User: An exposed phenylalanine stands out in this site on the sulfur carrier protein ThiS, from a Nitrospinota bacterium. I have a nanobody designed against it, numbered sequentially rather than by an antibody scheme.

Target: MKIMVNGEKKMIADGATIKKMLGEIFKSETGHMAVAVNLNFVPRSEYEAFALKEGDDVEVVSPQAGG

Starting nanobody: QVQLVESGGGLVQAGGSLRLSCTASGYTSNIFVTAWYRQAPGKERELVAAIVLGVRAFYADSVKGRFTISRDNTKNTVSLQMDSLKPEDTAVYYCNAEVANYPYNTVTEFWGQGTQVTVSS

Computed backbone of the complex, before any changes:
């Protein structure tokens, strides 16, 4: 299915959760990431159960790493 | 350690306003998300608003247009301005902070003790 991530089209597995999407797109350093879907903040505890849908607009934010 | 202290709760009539404050102390430099949650009796705790990196604010659909989250960096304080309050907003409001544990690529969450908001009709 197609979603938007930070303004870019991404293809991910149908029914992928936020946690699975983060691992597929960002690979590593995902532990600090904060996620909103369609302008709604998603609590971190929900990442494993939150199923994304075709056309979702996902915003991913991370703190700046030092060094 | 981060410690969070909420203030500003109380009793207000429907249509009224309250301003909640959450003040952080301790190792606060790596807080990147601060959020307000609420829990009414017999209900699950729900997100109300979050502010990311002190600048990007998000709101639950039920409070959009009525509540405003903001950060005052000079006081390590995040505030929730609650306008046009409804009886349905009655709950214990909890402050939550997410702290990045650099370099370990993990997050630790901290919670305040909660402050009661009661909106009477």
């Amino acid at each position: 299915m197609k979603i938007m991530v930070n303004g870019e089209k991404k293809m991910i597995a149908d029914g992928a959760t936020i946690k699975k999407m983060l691992g597929e797109i960002f690979k590593s350093e995902t532990g600090h990431m904060a996620v909103a879907v369609n302008l709604n903040f998603v609590p971190r505890s929900e990442y494993e159960a939150f199923a994304l849908k075709e056309g979702d607009d996902v915003e991913v934010v991370s703190p700046q790493a030092g060094g | 350690q981060v410690q969070l202290v909420e203030s500003g709760g109380g009793l207000v009539q429907a249509g009224g306003s309250l301003r909640l404050s959450c003040t952080a102390s301790g190792y606060t430099s790596n807080i990147f998300v601060t959020a307000w949650y609420r829990q009414a009796p017999g209900k699950e705790r729900e997100l109300v608003a979050a502010i990311v990196l002190g600048v990007r604010a998000f709101y639950a659909d039920s409070v959009k247009g009525r509540f405003t989250i903001s950060r005052d960096n000079t006081k390590n304080t995040v505030s929730l301005q609650m306008d046009s309050l409804k009886p349905e907003d009655t709950a214990v409001y909890y402050c939550n902070a997410e702290v990045a544990n650099y370099p370990y690529n993990t997050v630790t969450e901290f919670w305040g003790q909660g402050t009661q908001v009661t909106v009477s009709s």

How do they meet?

Advisor: The target's Phe41 is surrounded by the binder's Val33, Leu47, Ala50, Val52 and Phe58. Binder Arg56 and Glu98 form salt bridges with target Glu59 and Arg44, while CDR3 lies along target Glu29 to His32. All structures and effects here come from prediction, and real binding may differ.

User: If we change the binder's asparagine 105 to aspartate, is it worth keeping?

Advisor: Yes, predicted binding improves, making this the running best. Asn105 in CDR3 touches target Glu29 and hydrogen-bonds to the Gly31 backbone. Aspartate keeps both and adds a bond to the Thr30 backbone, plausibly because a carboxylate suits backbone NH groups. Binder Tyr102 and Tyr104 also engage target His32.

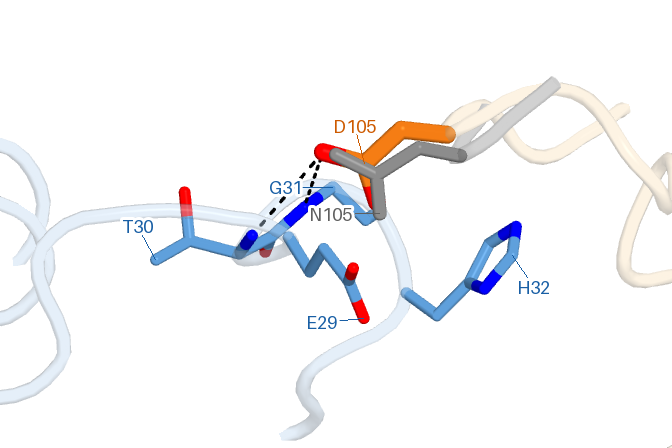
Asparagine 105 to aspartate beside target Glu29 to His32, with the old side chain gray, the new one orange and the target blue. Here and below, any dashes link polar atoms that lie close in one sampled model; the text goes by what most predictions agree on, which may be fewer bonds.

User: Would phenylalanine 32 to lysine bind better or worse than the running best?

Advisor: Far worse, by prediction. This CDR1 ring rests on target His32 and Pro63. With lysine no reliable binding pose emerges, suggesting that a flexible, charged chain cannot stand in for it.

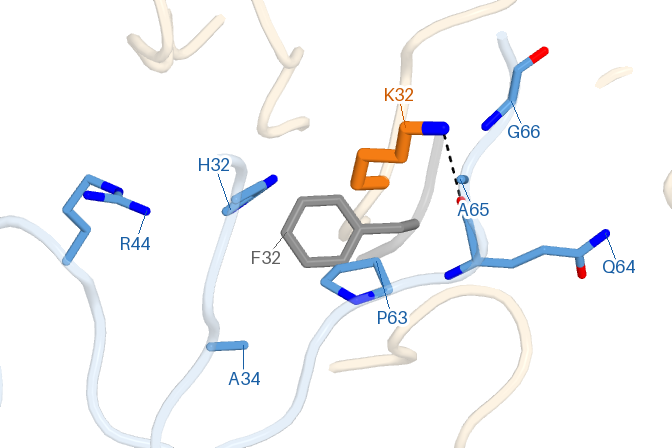
Phenylalanine 32 to lysine near target His32, Ala34 and Pro63.

User: Sort valine 52 to alanine with valine 107 to tryptophan: stronger, weaker or unchanged?

Advisor: Weaker, in the model. In CDR2, Ala52 keeps target Val61 but no longer reaches Phe41. In CDR3, Trp107 keeps target Arg44 but loses His32, and binder Glu98's salt bridge disappears. Either replacement could be responsible.

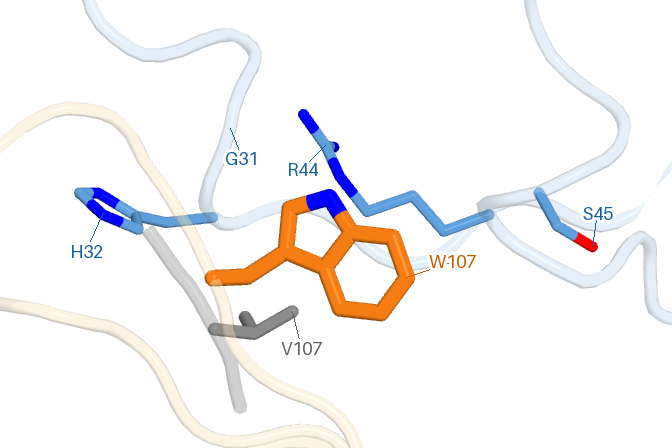
Valine 107 to tryptophan near target His32 and Arg44.

User: What do you expect from alanine 100 to proline?

Advisor: Probably stronger binding, and this candidate becomes the running best. Ala100 touches target His32; proline touches Pro63 too, although binder Phe32 gives up its His32 contact. The proline ring may both add nonpolar surface and stiffen CDR3.

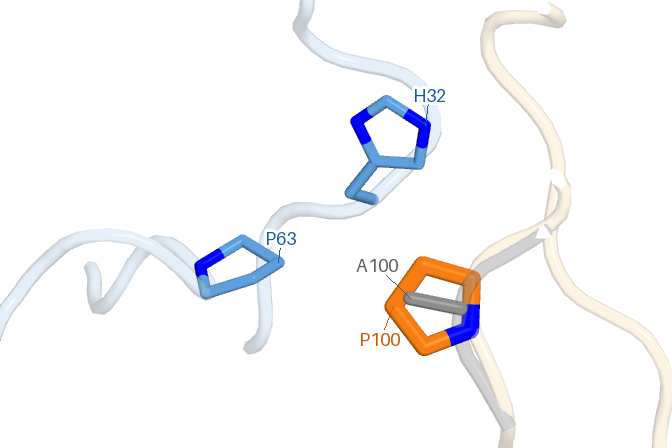
Alanine 100 to proline beside target His32 and Pro63.

User: Does phenylalanine 32 to arginine with tyrosine 102 to glycine make the binder stick better?

Advisor: No, predicted binding is far worse, with no dependable pose. In the running best, Phe32 lies against target Met33, Ala34 and Val61 to Pro63, and Tyr102 against His32. Both rings go at once, so their effects cannot be separated.

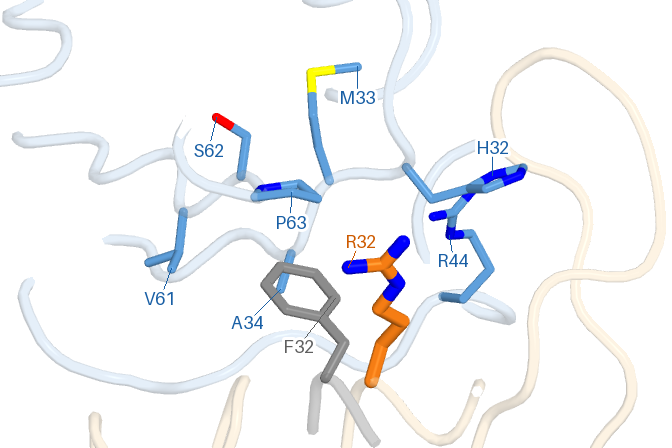
Phenylalanine 32 to arginine near target Met33, Ala34, Val61 and Pro63.

User: Does phenylalanine 58 to methionine help?

Advisor: No, expected binding falls sharply. Phe58 in CDR2 covers target Ala36, Phe41 and Glu59, and with methionine the model finds no convincing placement. Greasiness alone seems insufficient where a flat ring meets Phe41.

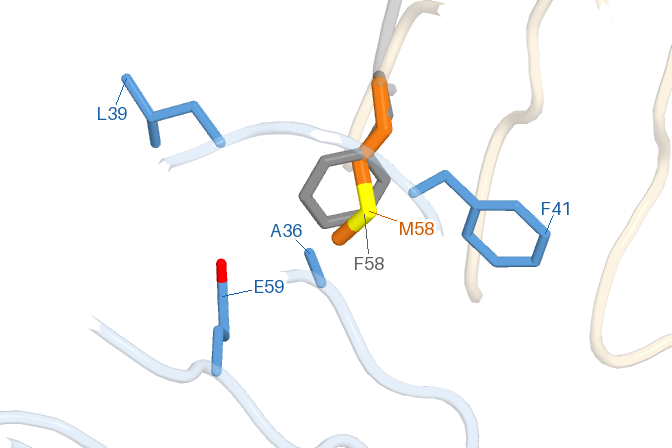
Phenylalanine 58 to methionine near target Ala36, Leu39, Phe41 and Glu59.

User: Would phenylalanine 32 to serine be worth adopting?

Advisor: No, predicted binding declines steeply and the pose becomes uncertain. Serine is small and neutral, so charge alone cannot explain the trouble at this position. Losing the ring over target Ala34, Val61 and Pro63 is the likelier cause.

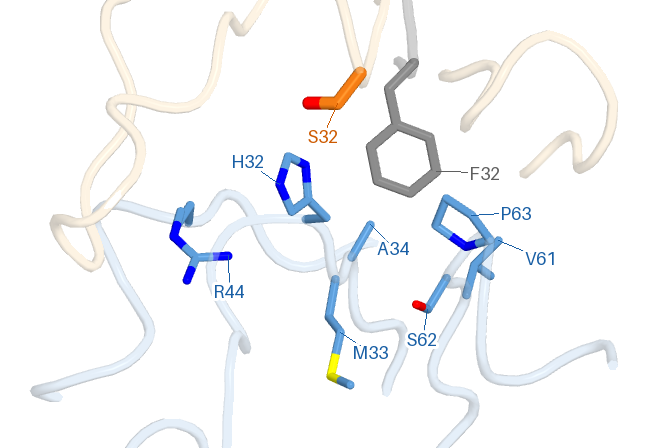
Phenylalanine 32 to serine near target Ala34, Val61 and Pro63.

User: Is phenylalanine 32 to aspartate with phenylalanine 58 to methionine better or worse?

Advisor: Far worse in the prediction, again without a trustworthy pose. The rings against target Pro63 and Phe41 both go. Met58 already has this effect alone, so the candidate says little about aspartate itself.

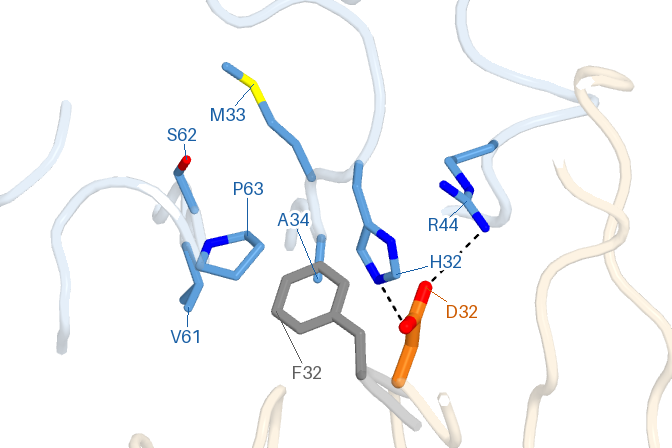
Phenylalanine 32 to aspartate near target Ala34, Val61 and Pro63.

User: Stronger, weaker or unchanged for tyrosine 59 to glutamate with tyrosine 104 to arginine?

Advisor: A stronger predicted binder, so both carry into the running best. Binder position 59 in CDR2 only grazes target Asn40 either way, and position 104 keeps its backbone bond to His32. Elsewhere, binder Leu47 gains target Pro43, Phe58 trades target Glu59 for Leu39, and Asn101's backbone bonds to His32. The benefit may be indirect, and neither replacement can claim it alone.

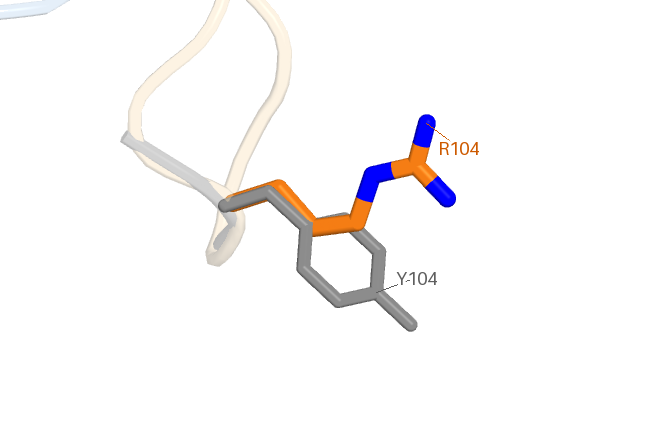
Tyrosine 104 to arginine, with no target residue close enough to draw.

User: What should proline 100 to alanine with aspartate 105 to asparagine do?

Advisor: Probably weaken binding. Ala100 keeps target Pro63 but loses His32. Asn105 still bonds to His32 but releases Glu29, Thr30 and Gly31, while binder Asn101, Tyr102 and Arg104 lose His32. This fits the earlier gains from proline and aspartate.

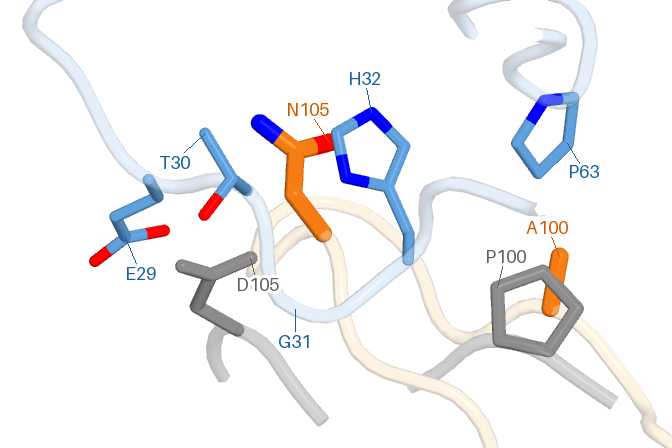
Proline 100 to alanine and aspartate 105 to asparagine near target Glu29 to His32 and Pro63.

User: Does valine 52 to phenylalanine with proline 100 to histidine improve the grip?

Advisor: No, modelled binding is much worse, and no credible pose remains. Val52 fits against target Phe41 and Val61, and Pro100 against His32 and Pro63. Either larger side chain might crowd its spot.

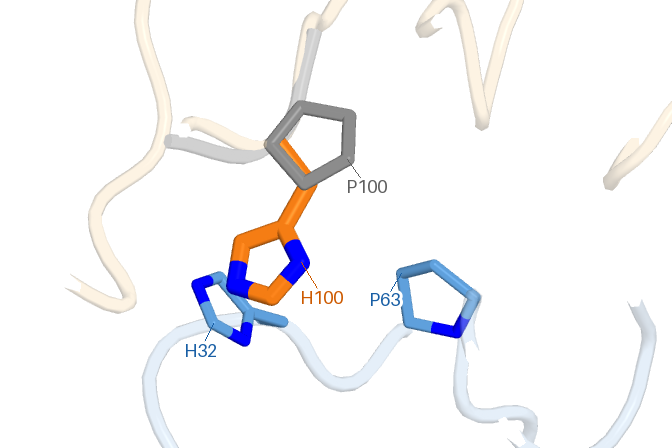
Proline 100 to histidine, laid onto the earlier design's pose beside target His32 and Pro63.

User: Does valine 107 to histidine raise affinity?

Advisor: No, predicted affinity drops. Histidine gains a hydrogen bond to target Arg44 but loses valine's contact with His32, and binder Asn101 and Asp105 lose their bonds to His32 as well. The new bond apparently cannot pay for that.

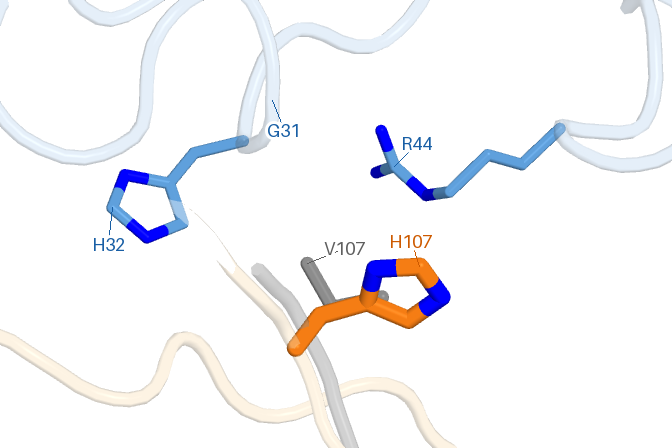
Valine 107 to histidine near target His32 and Arg44.

User: Would arginine 56 to proline with valine 107 to methionine be worth keeping?

Advisor: No, computed binding declines greatly. Pro56 in CDR2 forfeits the salt bridge to target Glu59 and makes no lasting contact, while Met107 still touches His32 and Arg44. The lost bridge is a plausible cause, though neither replacement is isolated.

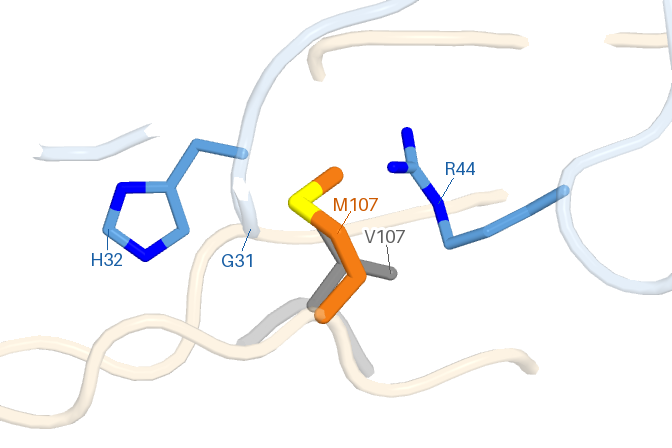
Valine 107 to methionine near target His32 and Arg44.

User: Would valine 55 to aspartate bind better or worse?

Advisor: Worse, according to the model. Neither side chain at this CDR2 position holds a steady contact with the target. Binder Asn101 loses its bond to target His32, but local contacts do not explain the result.

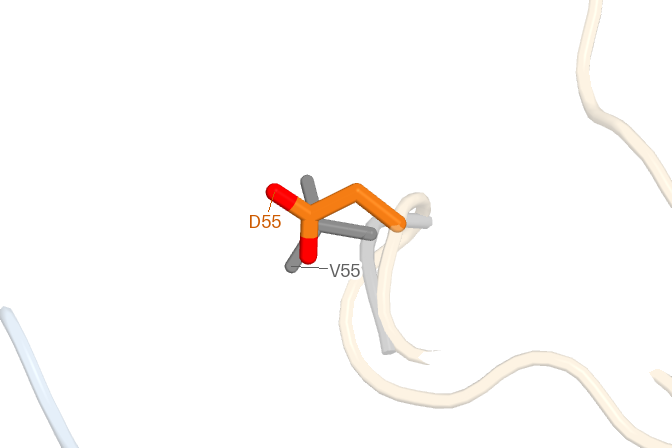
Valine 55 to aspartate, with no target residue close enough to draw.

User: Is valine 52 to tyrosine stronger, weaker or unchanged?

Advisor: Much weaker, by prediction. Tyrosine keeps target Phe41 and Val61 and adds a hydrogen bond to Glu59. However, binder Phe58 loses target Ala36 and CDR3 loses contacts with Gly31 and His32, suggesting that the extra bulk shifts the fit.

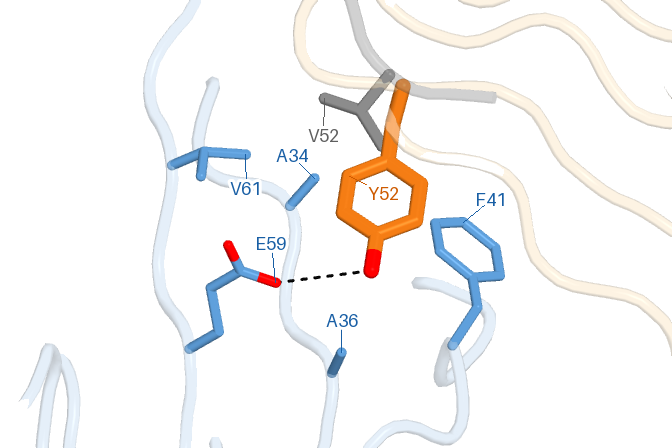
Valine 52 to tyrosine near target Ala36, Phe41, Glu59 and Val61.

User: What do you expect of valine 107 to tyrosine?

Advisor: Probably weaker binding. Like tryptophan and histidine, tyrosine touches target Arg44 but loses His32. Compact valine seems to fit between the two better than a ring does.

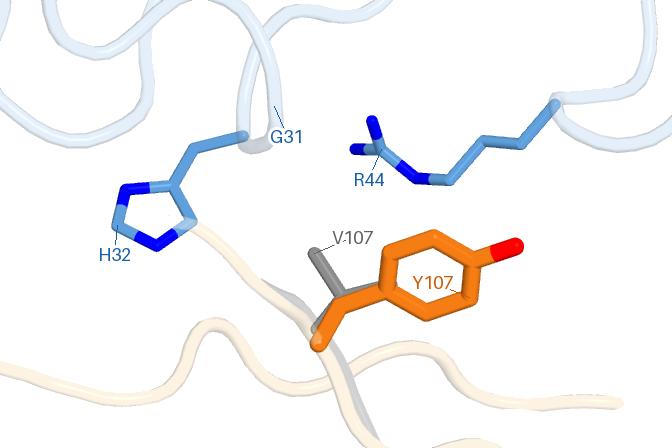
Valine 107 to tyrosine near target His32 and Arg44.

User: Does leucine 53 to isoleucine make it stick better?

Advisor: No, predicted binding worsens. Both side chains touch target Val61 from CDR2, yet binder Asn101 and Asp105 lose their bonds to target His32. Branching nearer the backbone might shift the pose, but the cause is unclear.

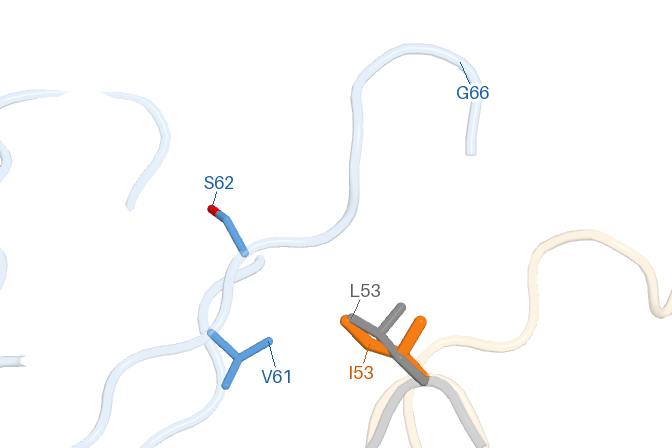
Leucine 53 to isoleucine near target Val61, Ser62 and Gly66.

User: Does phenylalanine 58 to tyrosine with proline 100 to alanine help?

Advisor: No, it is expected to bind worse. Tyr58 keeps target Ala36, Leu39 and Phe41 and adds a hydrogen bond to Glu59, while Ala100 still touches His32 and Pro63. The contacts show no obvious defect. Losing proline's rigidity may matter, but tyrosine's own effect is unresolved.

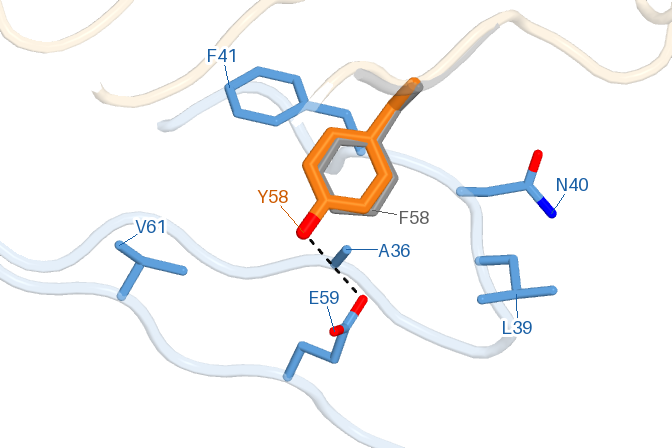
Phenylalanine 58 to tyrosine near target Ala36, Leu39, Phe41 and Glu59.

User: Which design is best overall, and what does this target want?

Advisor: The best combines tyrosine 59 to glutamate, alanine 100 to proline, tyrosine 104 to arginine and asparagine 105 to aspartate. It is predicted to bind far better than the start, with a confidently modelled interface.

Final nanobody: QVQLVESGGGLVQAGGSLRLSCTASGYTSNIFVTAWYRQAPGKERELVAAIVLGVRAFEADSVKGRFTISRDNTKNTVSLQMDSLKPEDTAVYYCNAEVPNYPRDTVTEFWGQGTQVTVSS

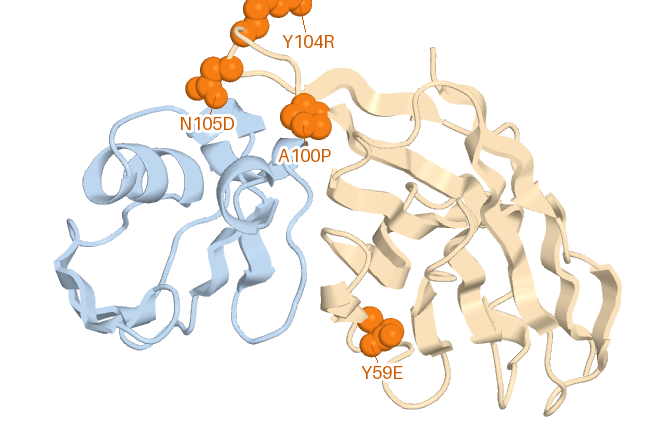
The final complex, with the target pale blue, the binder pale orange and side chains that differ from the start as orange spheres.

The predictions favor phenylalanine at binder positions 32 and 58, covering the target's Ala34, Val61 and Pro63 patch and its Phe41, with Val52 and Leu53 against Val61. In CDR3 they favor Pro100 against target His32 and Pro63, Asp105 bonding to the Thr30 to His32 backbone, and compact Val107 between His32 and Arg44. Binder Arg56 and Glu98 supply salt bridges to target Glu59 and Arg44, and Glu59 and Arg104 on the binder are favored as a pair.

The predictions argue against polar or charged residues at binder position 32, methionine at 58, aspartate at 55, isoleucine at 53, and rings at 52 or 107, even where a ring brings a new hydrogen bond.